# Swapping side chains on a nanobody against a Tai4 family protein

The starting design was a 121-residue nanobody, modelled with all three of its CDR loops against a mostly helical surface. Its target was a Tai4 family protein from *Pluralibacter gergoviae*, a type VI secretion amidase immunity protein. All structures and outcomes here were computed rather than measured, with each effect judged by comparing predicted interfaces.

Target sequence: MGAKIIHRYYIFMLMIVSLSAAAKVLPETSSFTQQQIFTHWVENRCIGKITADKALVSDANASAAAWLEVSSLPVEVFEKADAAIDKGLKEPLTGSTHYSYNVLKCTLIAQSRDIQHLYSQ

Starting nanobody: QVQLQESGGGLVQAGGSLRLSCAASGRAFSLFAIGWFRQAPGTEREFVAAIETEVGDTYYADSVKGRFTISIDKAKNTVYLQMNSLKPEDTAVYYCAAGFGPRSPSKYAYWGQGTQVTVSS

Co-folded model of the target and the binder:
């Protein structure tokens, strides 16, 4: 008789815990693939290079460092990627006269052959 | 290109002080961090202190907190390590490094040649 009541309480408690665990938690940086981690590092590092806003520079560089913490790649890859970001930022985007599109450019650089080749060596 | 040159090492009695300097060139200050590491004979290289180049946030190994202070003079392209209350256990070759992580030596791309610090009892 007591076992049925305890079982019903455990089911109710498990349902509450499951609901809470599923809501409103950002994914951990460590849950991403190594290729995604490298790509996100490049994006954040690039953002830190395209702005004069010191708070955004600091946040972008700290965000890149957080991705770096979960990367298994050797530091030489990140050194080469940093130089490739600088090179890519010097190249113009076609078709724009009203906006610099530097944020878009950072996304495109991170997906570029030059950058992704550094990962897949 | 990044070049790093340490200076200021030497022999000091326990309880004494030394200030190490790291003259950094080129894009060392455009990287995320400049740090100090040390290596005693027969041991692995260990983190001592680091400073973020843009924001100036500092990081210390537990063994040196309260005794060592890292600072940066961007106008002179120099990072300093003020070492107070020195102990014989602080005896090591001290290396300046520049790179992308604050604490991990594997995240630093550039290294100086090192300067010897010897603390006699």
């Amino acid at each position: 008789m007591g076992a049925k009541i305890i079982h019903r309480y455990y089911i109710f408690m498990l349902m509450i815990v499951s609901l809470s665990a599923a809501a409103k938690v950002l994914p951990e940086t460590s849950s991403f693939t190594q290729q995604q981690i490298f790509t996100h590092w490049v994006e954040n590092r690039c953002i830190g290079k395209i702005t004069a806003d010191k708070a955004l520079v600091s946040d972008a560089n700290a965000s890149a460092a957080a991705w770096l913490e979960v990367s298994s790649l050797p530091v030489e890859v990140f050194e080469k990627a940093d130089a490739a970001i600088d090179k890519g930022l010097k190249e113009p985007l076609t078709g724009s006269t009203h906006y610099s599109y530097n944020v878009l450019k950072c996304t495109l650089i991170a997906q570029s052959r030059d950058i992704q080749h550094l990962y897949s060596q | 290109q990044v070049q790093l040159q340490e200076s200021g090492g030497g022999l000091v009695q326990a309880g004494g002080s030394l200030r190490l300097s790291c003259a950094a060139s080129g894009r060392a200050f455009s990287l995320f961090a400049i740090g100090w590491f040390r290596q005693a004979p027969g041991t692995e290289r260990e983190f001592v202190a680091a400073i973020e180049t843009e924001v100036g946030d500092t990081y210390y190994a537990d063994s040196v907190k309260g005794r060592f202070t890292i600072s940066i003079d961007k106008a002179k392209n120099t990072v300093y390590l003020q070492m107070n209350s020195l102990k014989p256990e602080d005896t090591a070759v001290y290396y300046c490094a520049a790179g992308f992580g604050p604490r991990s030596p594997s995240k630093y791309a550039y290294w100086g040649q090192g300067t010897q610090v010897t603390v006699s009892s």

Residues are numbered sequentially along each chain, without an antibody numbering scheme.

In CDR1, S30 made a backbone hydrogen bond to target R45, and F32 lay against target N61 and A65. In CDR2, E54 and V55 rested on target V57 and S58, respectively. CDR3 set F100 against target W41, F78, E79 and D82, while K107, A109 and Y110 reached target L68, S71, V75 and E79.

Every swap was made in the nanobody, and each design was compared with its parent, the best design up to that point.

## Design 1: S30->E/F100->V/K107->Y

S30 held target R45 through a backbone hydrogen bond, and F100 covered the patch around target W41 and F78. K107 lay along target L68 and hydrogen-bonded to the backbone of target S71.

Following these swaps, the complex showed severely impaired predicted binding, and the parent stayed. The variant could not be placed on the target with confidence, so its contacts are unknown. Shrinking F100 may have emptied an aromatic patch, but any of the three swaps could have contributed.

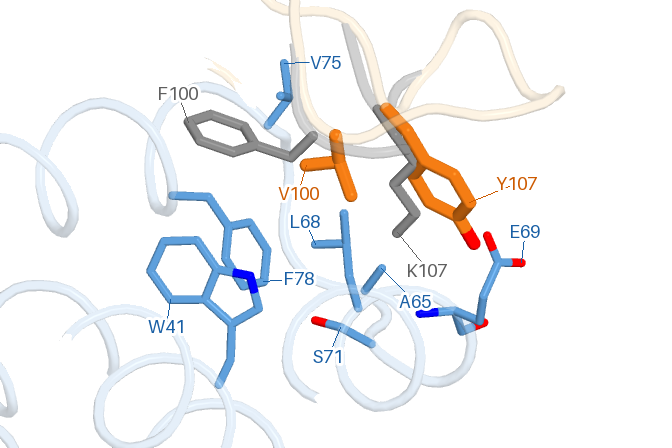
F100->V and K107->Y near target W41, L68, S71 and F78, with the variant overlaid on the parent's pose, old side chains gray, new ones orange and target residues blue. Here and below, any dashes link polar atoms that lie close in one sampled model; the description keeps to bonds found in a majority of the models.

## Design 2: R103->Y

R103, in CDR3, had no consistent contact with the target.

The predicted verdict on this variant was an improved binder, and it became the parent. The tyrosine found no consistent partner either, so direct contacts do not explain the gain.

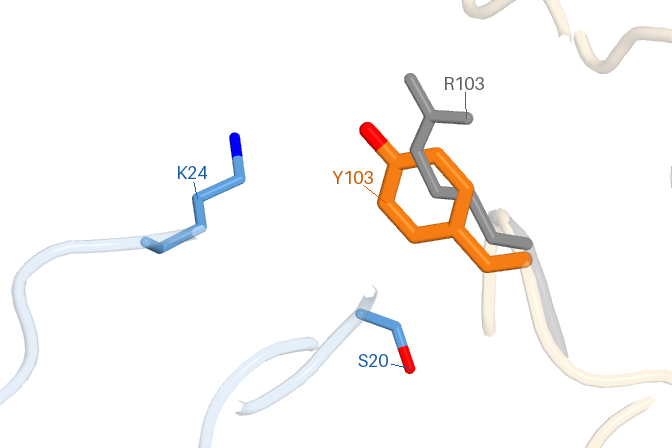
R103->Y near target S20 and K24, with the earlier binder overlaid on the variant's pose.

## Design 3: E54->V

E54 rested against target V57 from CDR2.

With valine introduced here, binding was predicted to stay about the same, so E54 was retained. Valine leaned on the same target residue. That suggests the contact needed only some carbon surface, which either side chain could supply, and owed little to the charge.

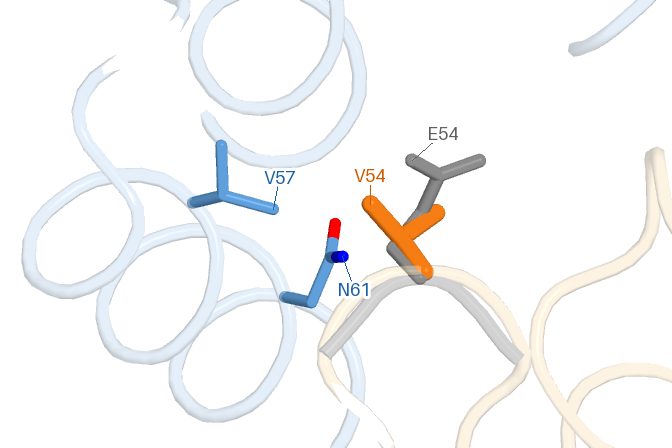
E54->V beside target V57 and N61.

## Design 4: D57->T/P102->L/A109->R

D57 hydrogen-bonded to target S58, P102 grazed target A65, and A109 sat against target V75 and E79.

This variant probably bound much more strongly, according to the prediction, and all three swaps were carried forward. R109 lay against target V75 and E76 and formed salt bridges with target E76 and E79. T57 only brushed target S58, and L102 had no stable contact. Elsewhere, binder E52 and S104 gained hydrogen bonds to target S58 and E69, respectively, and F100 reached target R45.

Arginine is a natural fit beside a valine and two glutamates, since it has a carbon stem and a positive tip. Still, the gain belonged to the three swaps together.

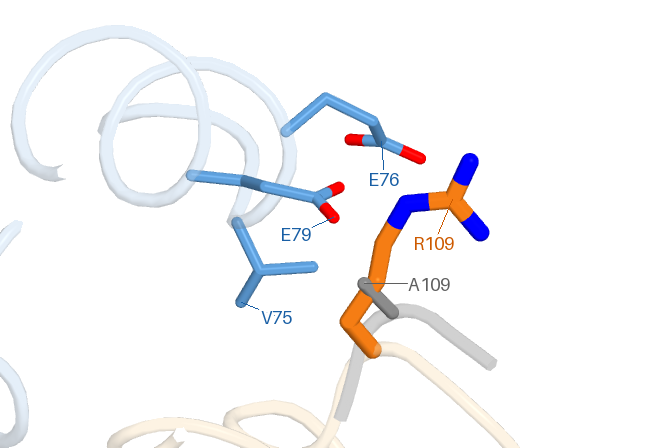
A109->R beside target V75, E76 and E79.

## Design 5: F32->I/E52->Q/G101->A

F32 covered target N61, A62 and A65, E52 hydrogen-bonded to target S58, and G101 made only glancing contact with target L68.

Following these swaps, the modelled complex showed improved binding, and this design became the parent. I32 settled against target R45 and N61. Q52 rested on target S58 and hydrogen-bonded to its backbone and to target N61, while A101 met target L68. Binder L102 now lay on target A62 and A65, although F100 lost touch with target R45 and K107 lost a hydrogen bond to the backbone of target L68.

Trimming F32 may have made room for L102, and glutamine can donate a hydrogen bond to a backbone carbonyl, which charged glutamate cannot. Neither swap was tested alone.

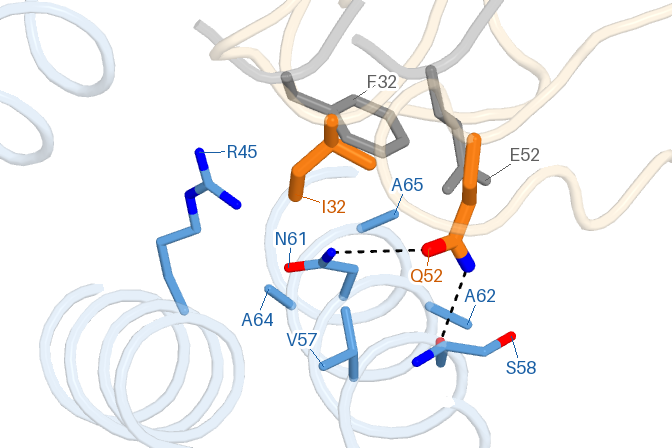
F32->I and E52->Q near target R45, S58, N61, A62 and A65.

## Design 6: S30->H

S30 made its hydrogen bond to target R45 through the backbone.

The computed verdict was an equivalent binder, and the parent kept its serine. H30 made the same bond, as one might expect of a contact that does not use the side chain.

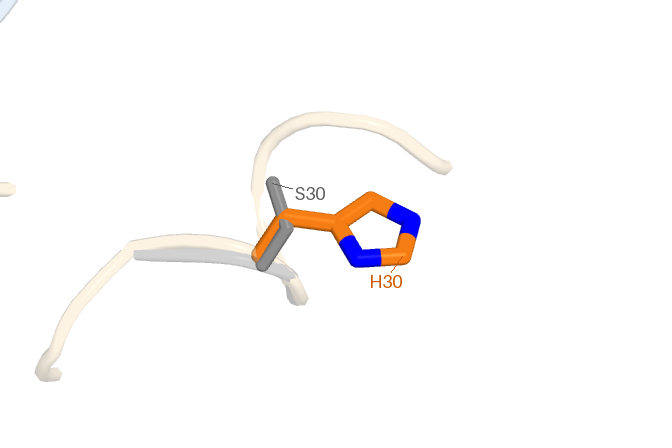
S30->H, with no target residue close enough to be drawn.

## Design 7: K107->F

K107 stretched across target L68 and E69 and hydrogen-bonded to the backbone of target S71.

With phenylalanine in its place, binding was predicted to weaken, and the swap was dropped. The ring touched target L68, S71, V75 and F78, while binder F100 and R109 added packing on target V75 and E79, respectively. However, the hydrogen bond to target S71 vanished, as did those between binder S104 and target E69. The extra packing apparently could not replace these polar links, or a positive charge near an acidic residue.

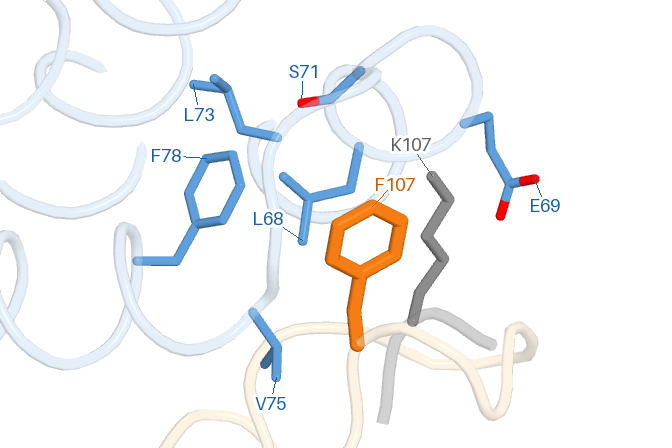
K107->F among target L68, E69, S71, V75 and F78.

## Design 8: V55->A/Y103->F/S104->D

V55 touched target K54, V57 and S58. Y103 made a backbone hydrogen bond to target E69, which S104 held through both backbone and side chain.

In the prediction, this variant probably bound about as strongly as the parent, which stayed in place. A55 reached only target S58, F103 skimmed target K24, and D104 hardly met target E69. Binder Q52 lost its bond to target N61, while E54 gained a backbone hydrogen bond to target K54. The contacts do not explain why so many losses cost so little, but they caution against treating every hydrogen bond as essential.

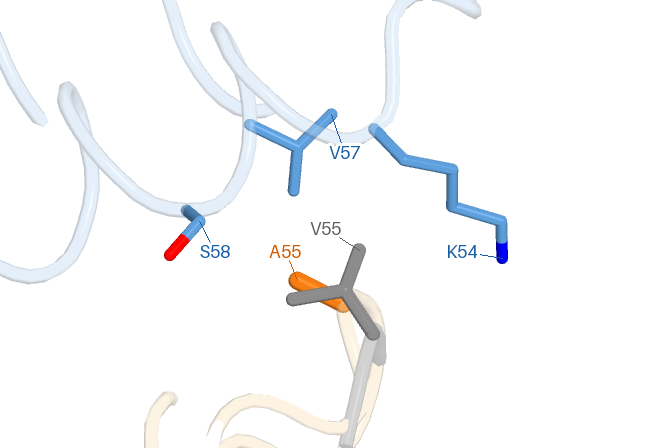
V55->A beside target K54, V57 and S58.

## Design 9: Q52->E/A101->G/P105->A

Q52 hydrogen-bonded to target N61 and the backbone of target S58, A101 rested on target L68, and P105 had no regular partner.

Following these swaps, two of them reversions, the complex showed impaired predicted binding, and none was kept. E52 held target N61 but let go of target S58, G101 only grazed target A65 and L68, and A105 made no steady contact. Binder R109 regained its salt bridge to target E76. The result fits a useful role for Q52 and A101, though removing the proline may also have loosened the loop.

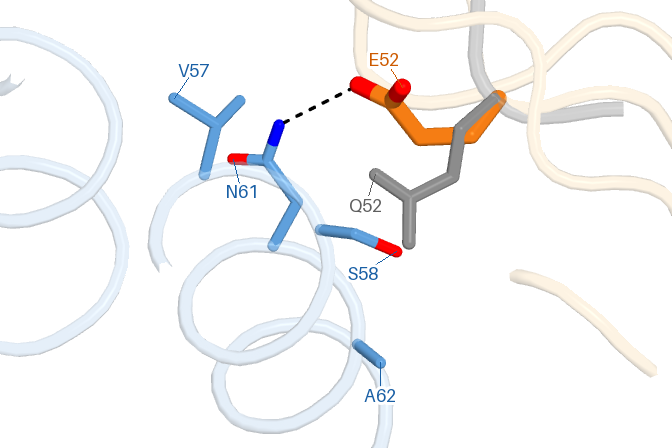
Q52->E near target V57, S58, N61 and A62.

## Design 10: A101->L

The methyl group of A101 sat against target L68.

The predicted verdict was a badly impaired binder, so alanine stayed. L101 lay against target A65 instead. Binder Q52 gained a hydrogen bond to target S58, but E54 left target V57, L102 left target A62, and S104 lost its backbone bond to target E69. Such scattered losses suggest that leucine was too large for the space and nudged the loops out of position.

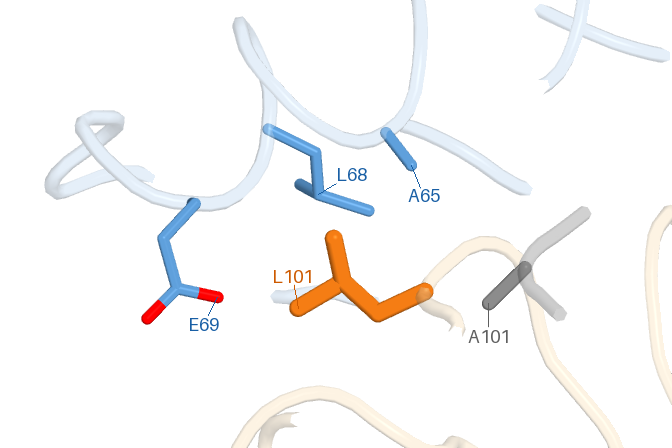
A101->L near target A65, L68 and E69.

## Design 11: L102->P

L102 covered target A62 and A65.

With the original proline restored, binding was predicted to weaken sharply, and leucine was retained. P102 only brushed target A65. New contacts elsewhere did not compensate, including a salt bridge from binder R27 to target E79 and packing of F100 on target V75.

This single swap showed that L102 mattered in this parent. Small alanines leave a shallow nonpolar surface on a helix, which leucine can probably cover better than proline. Proline may also have constrained the loop's shape.

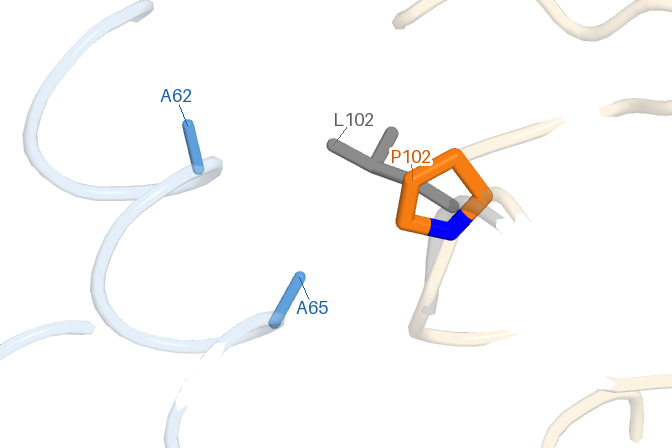
L102->P beside target A62 and A65.

## Design 12: Q52->S/S104->Y/R109->V

Q52 bonded to target S58 and N61, and S104 to target E69. R109 lay on target V75 and E76 and formed a salt bridge with target E79.

The prediction was that this variant probably bound far less strongly, and it was discarded. S52 had no lasting contact, Y104 leaned on target E69 without hydrogen bonding, and V109 kept only target V75. Polar links disappeared at three sites at once, which plausibly explains the large drop without showing which mattered most.

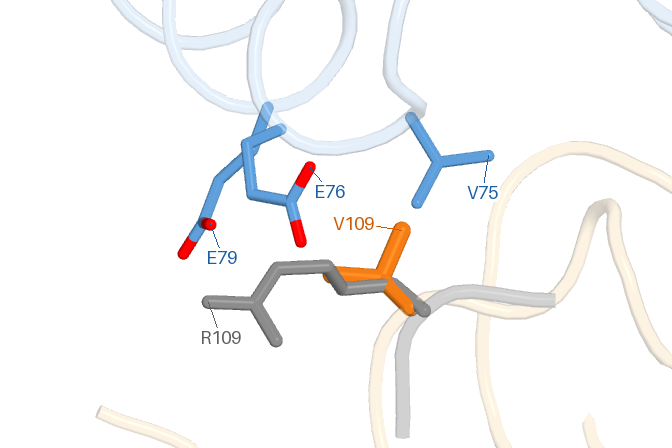
R109->V beside target V75, E76 and E79.

## Design 13: T57->L/S104->N/Y108->S

In the parent, T57 hydrogen-bonded to target S58, S104 held target E69, and Y108 just reached target V75.

Following these swaps, the modelled complex showed impaired binding, leaving the parent unchanged. L57, with no hydroxyl to offer, only skimmed target S58. N104 touched and hydrogen-bonded to target E69 but lacked the backbone bond, while S108 remained at the fringe of target V75. The lost bonds may have contributed, as might the loss of the tyrosine's support within the nanobody.

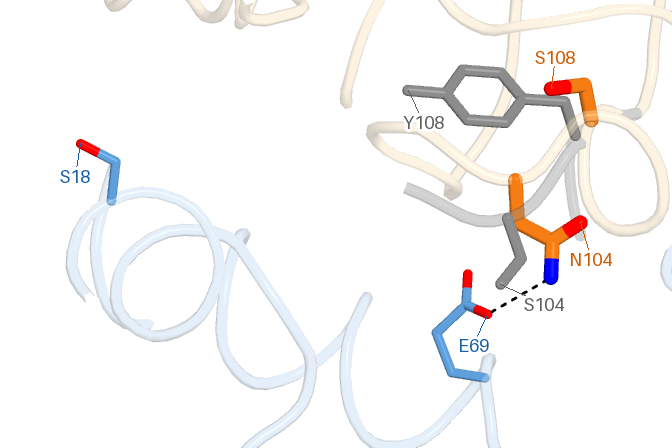
S104->N and Y108->S, shown with target S18 and E69.

## Design 14: I32->M/Q52->Y/S104->H

I32 sat against target R45 and N61, Q52 bonded to target S58 and N61, and S104 bonded to target E69.

The computed verdict was an impaired binder, and the swaps were set aside. M32 kept the same partners. Y52 lay across target S58 and N61 and hydrogen-bonded to the backbone of target A62, while H104 touched and bonded to target E69 without the backbone link. Binder T57 gained packing on target S58, but S30, E54 and V55 lost their contacts with target R45, V57 and S58, respectively. One possibility is that the bulky tyrosine pushed the neighboring loops away.

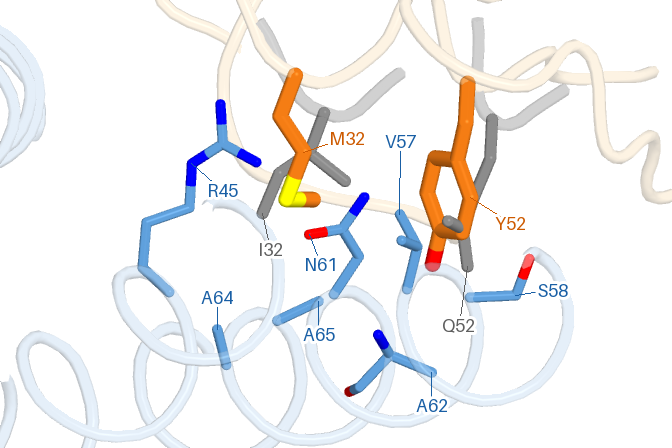
Q52->Y and I32->M near target R45, S58, N61 and A62.

## Design 15: S30->R/S104->R/Y108->F

S30 made a backbone hydrogen bond to target R45, S104 held target E69, and Y108 lightly touched target V75.

With these swaps introduced, binding was expected to stay about the same, so the parent remained. R30 preserved the backbone bond, and F108 stayed marginal. R104 kept its own backbone bond to target E69 and added packing, a salt bridge and a bond to that residue's backbone. The richer contacts brought no net gain, perhaps because immobilizing and desolvating an arginine has a cost.

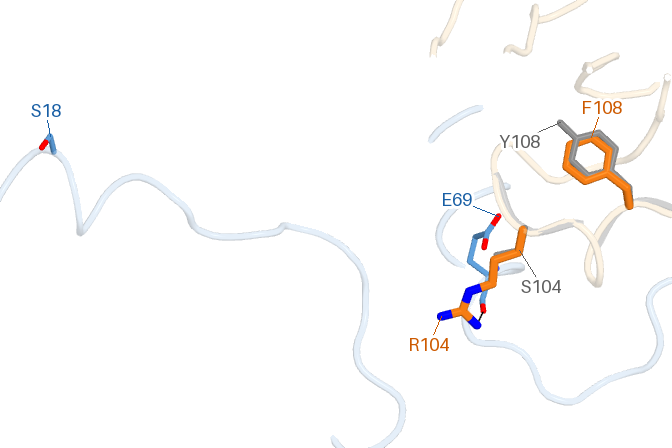
S104->R and Y108->F, shown with target S18 and E69.

## The overall best design

Design 5 was the best, with a confidently modelled interface and far stronger predicted binding than the start. It carried F32->I/E52->Q/D57->T/G101->A/P102->L/R103->Y/A109->R.

Final nanobody: QVQLQESGGGLVQAGGSLRLSCAASGRAFSLIAIGWFRQAPGTEREFVAAIQTEVGTTYYADSVKGRFTISIDKAKNTVYLQMNSLKPEDTAVYYCAAGFALYSPSKYRYWGQGTQVTVSS

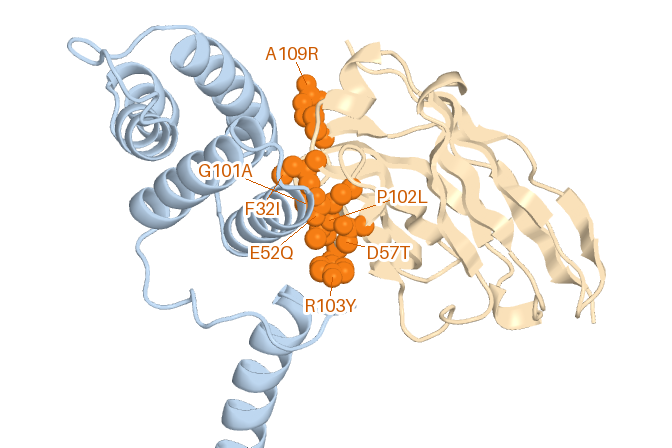
The whole final complex, with the target pale blue, the nanobody pale orange and side chains that differ from the start shown as orange spheres.

## What this target wants from a binder

The predictions favor a CDR3 whose nonpolar side chains are sized to their sites: a small alanine at 101 against target L68, a leucine at 102 over target A62 and A65, and probably the aromatic F100 against target W41 and F78. Around these, they favor positive or hydrogen-bonding residues, with K107 reaching target E69 and S71, and R109 and Y110 meeting target E79. Y103 was preferred over arginine for reasons the contacts left unclear.

In the other loops, the favored design placed I32 against target R45 and N61, and the neutral polar Q52 and T57 at target S58, although these were only changed in groups. Binder positions 30 and 54 tolerated substitution. Position 104 accepted both aspartate and arginine in combined swaps, so its bonds to target E69 appear negotiable.

The predictions argue most clearly against a bulky residue at 101, proline at 102 and an aromatic ring in place of K107. They also discourage stripping the polar contacts from 52, 104 and 109 together.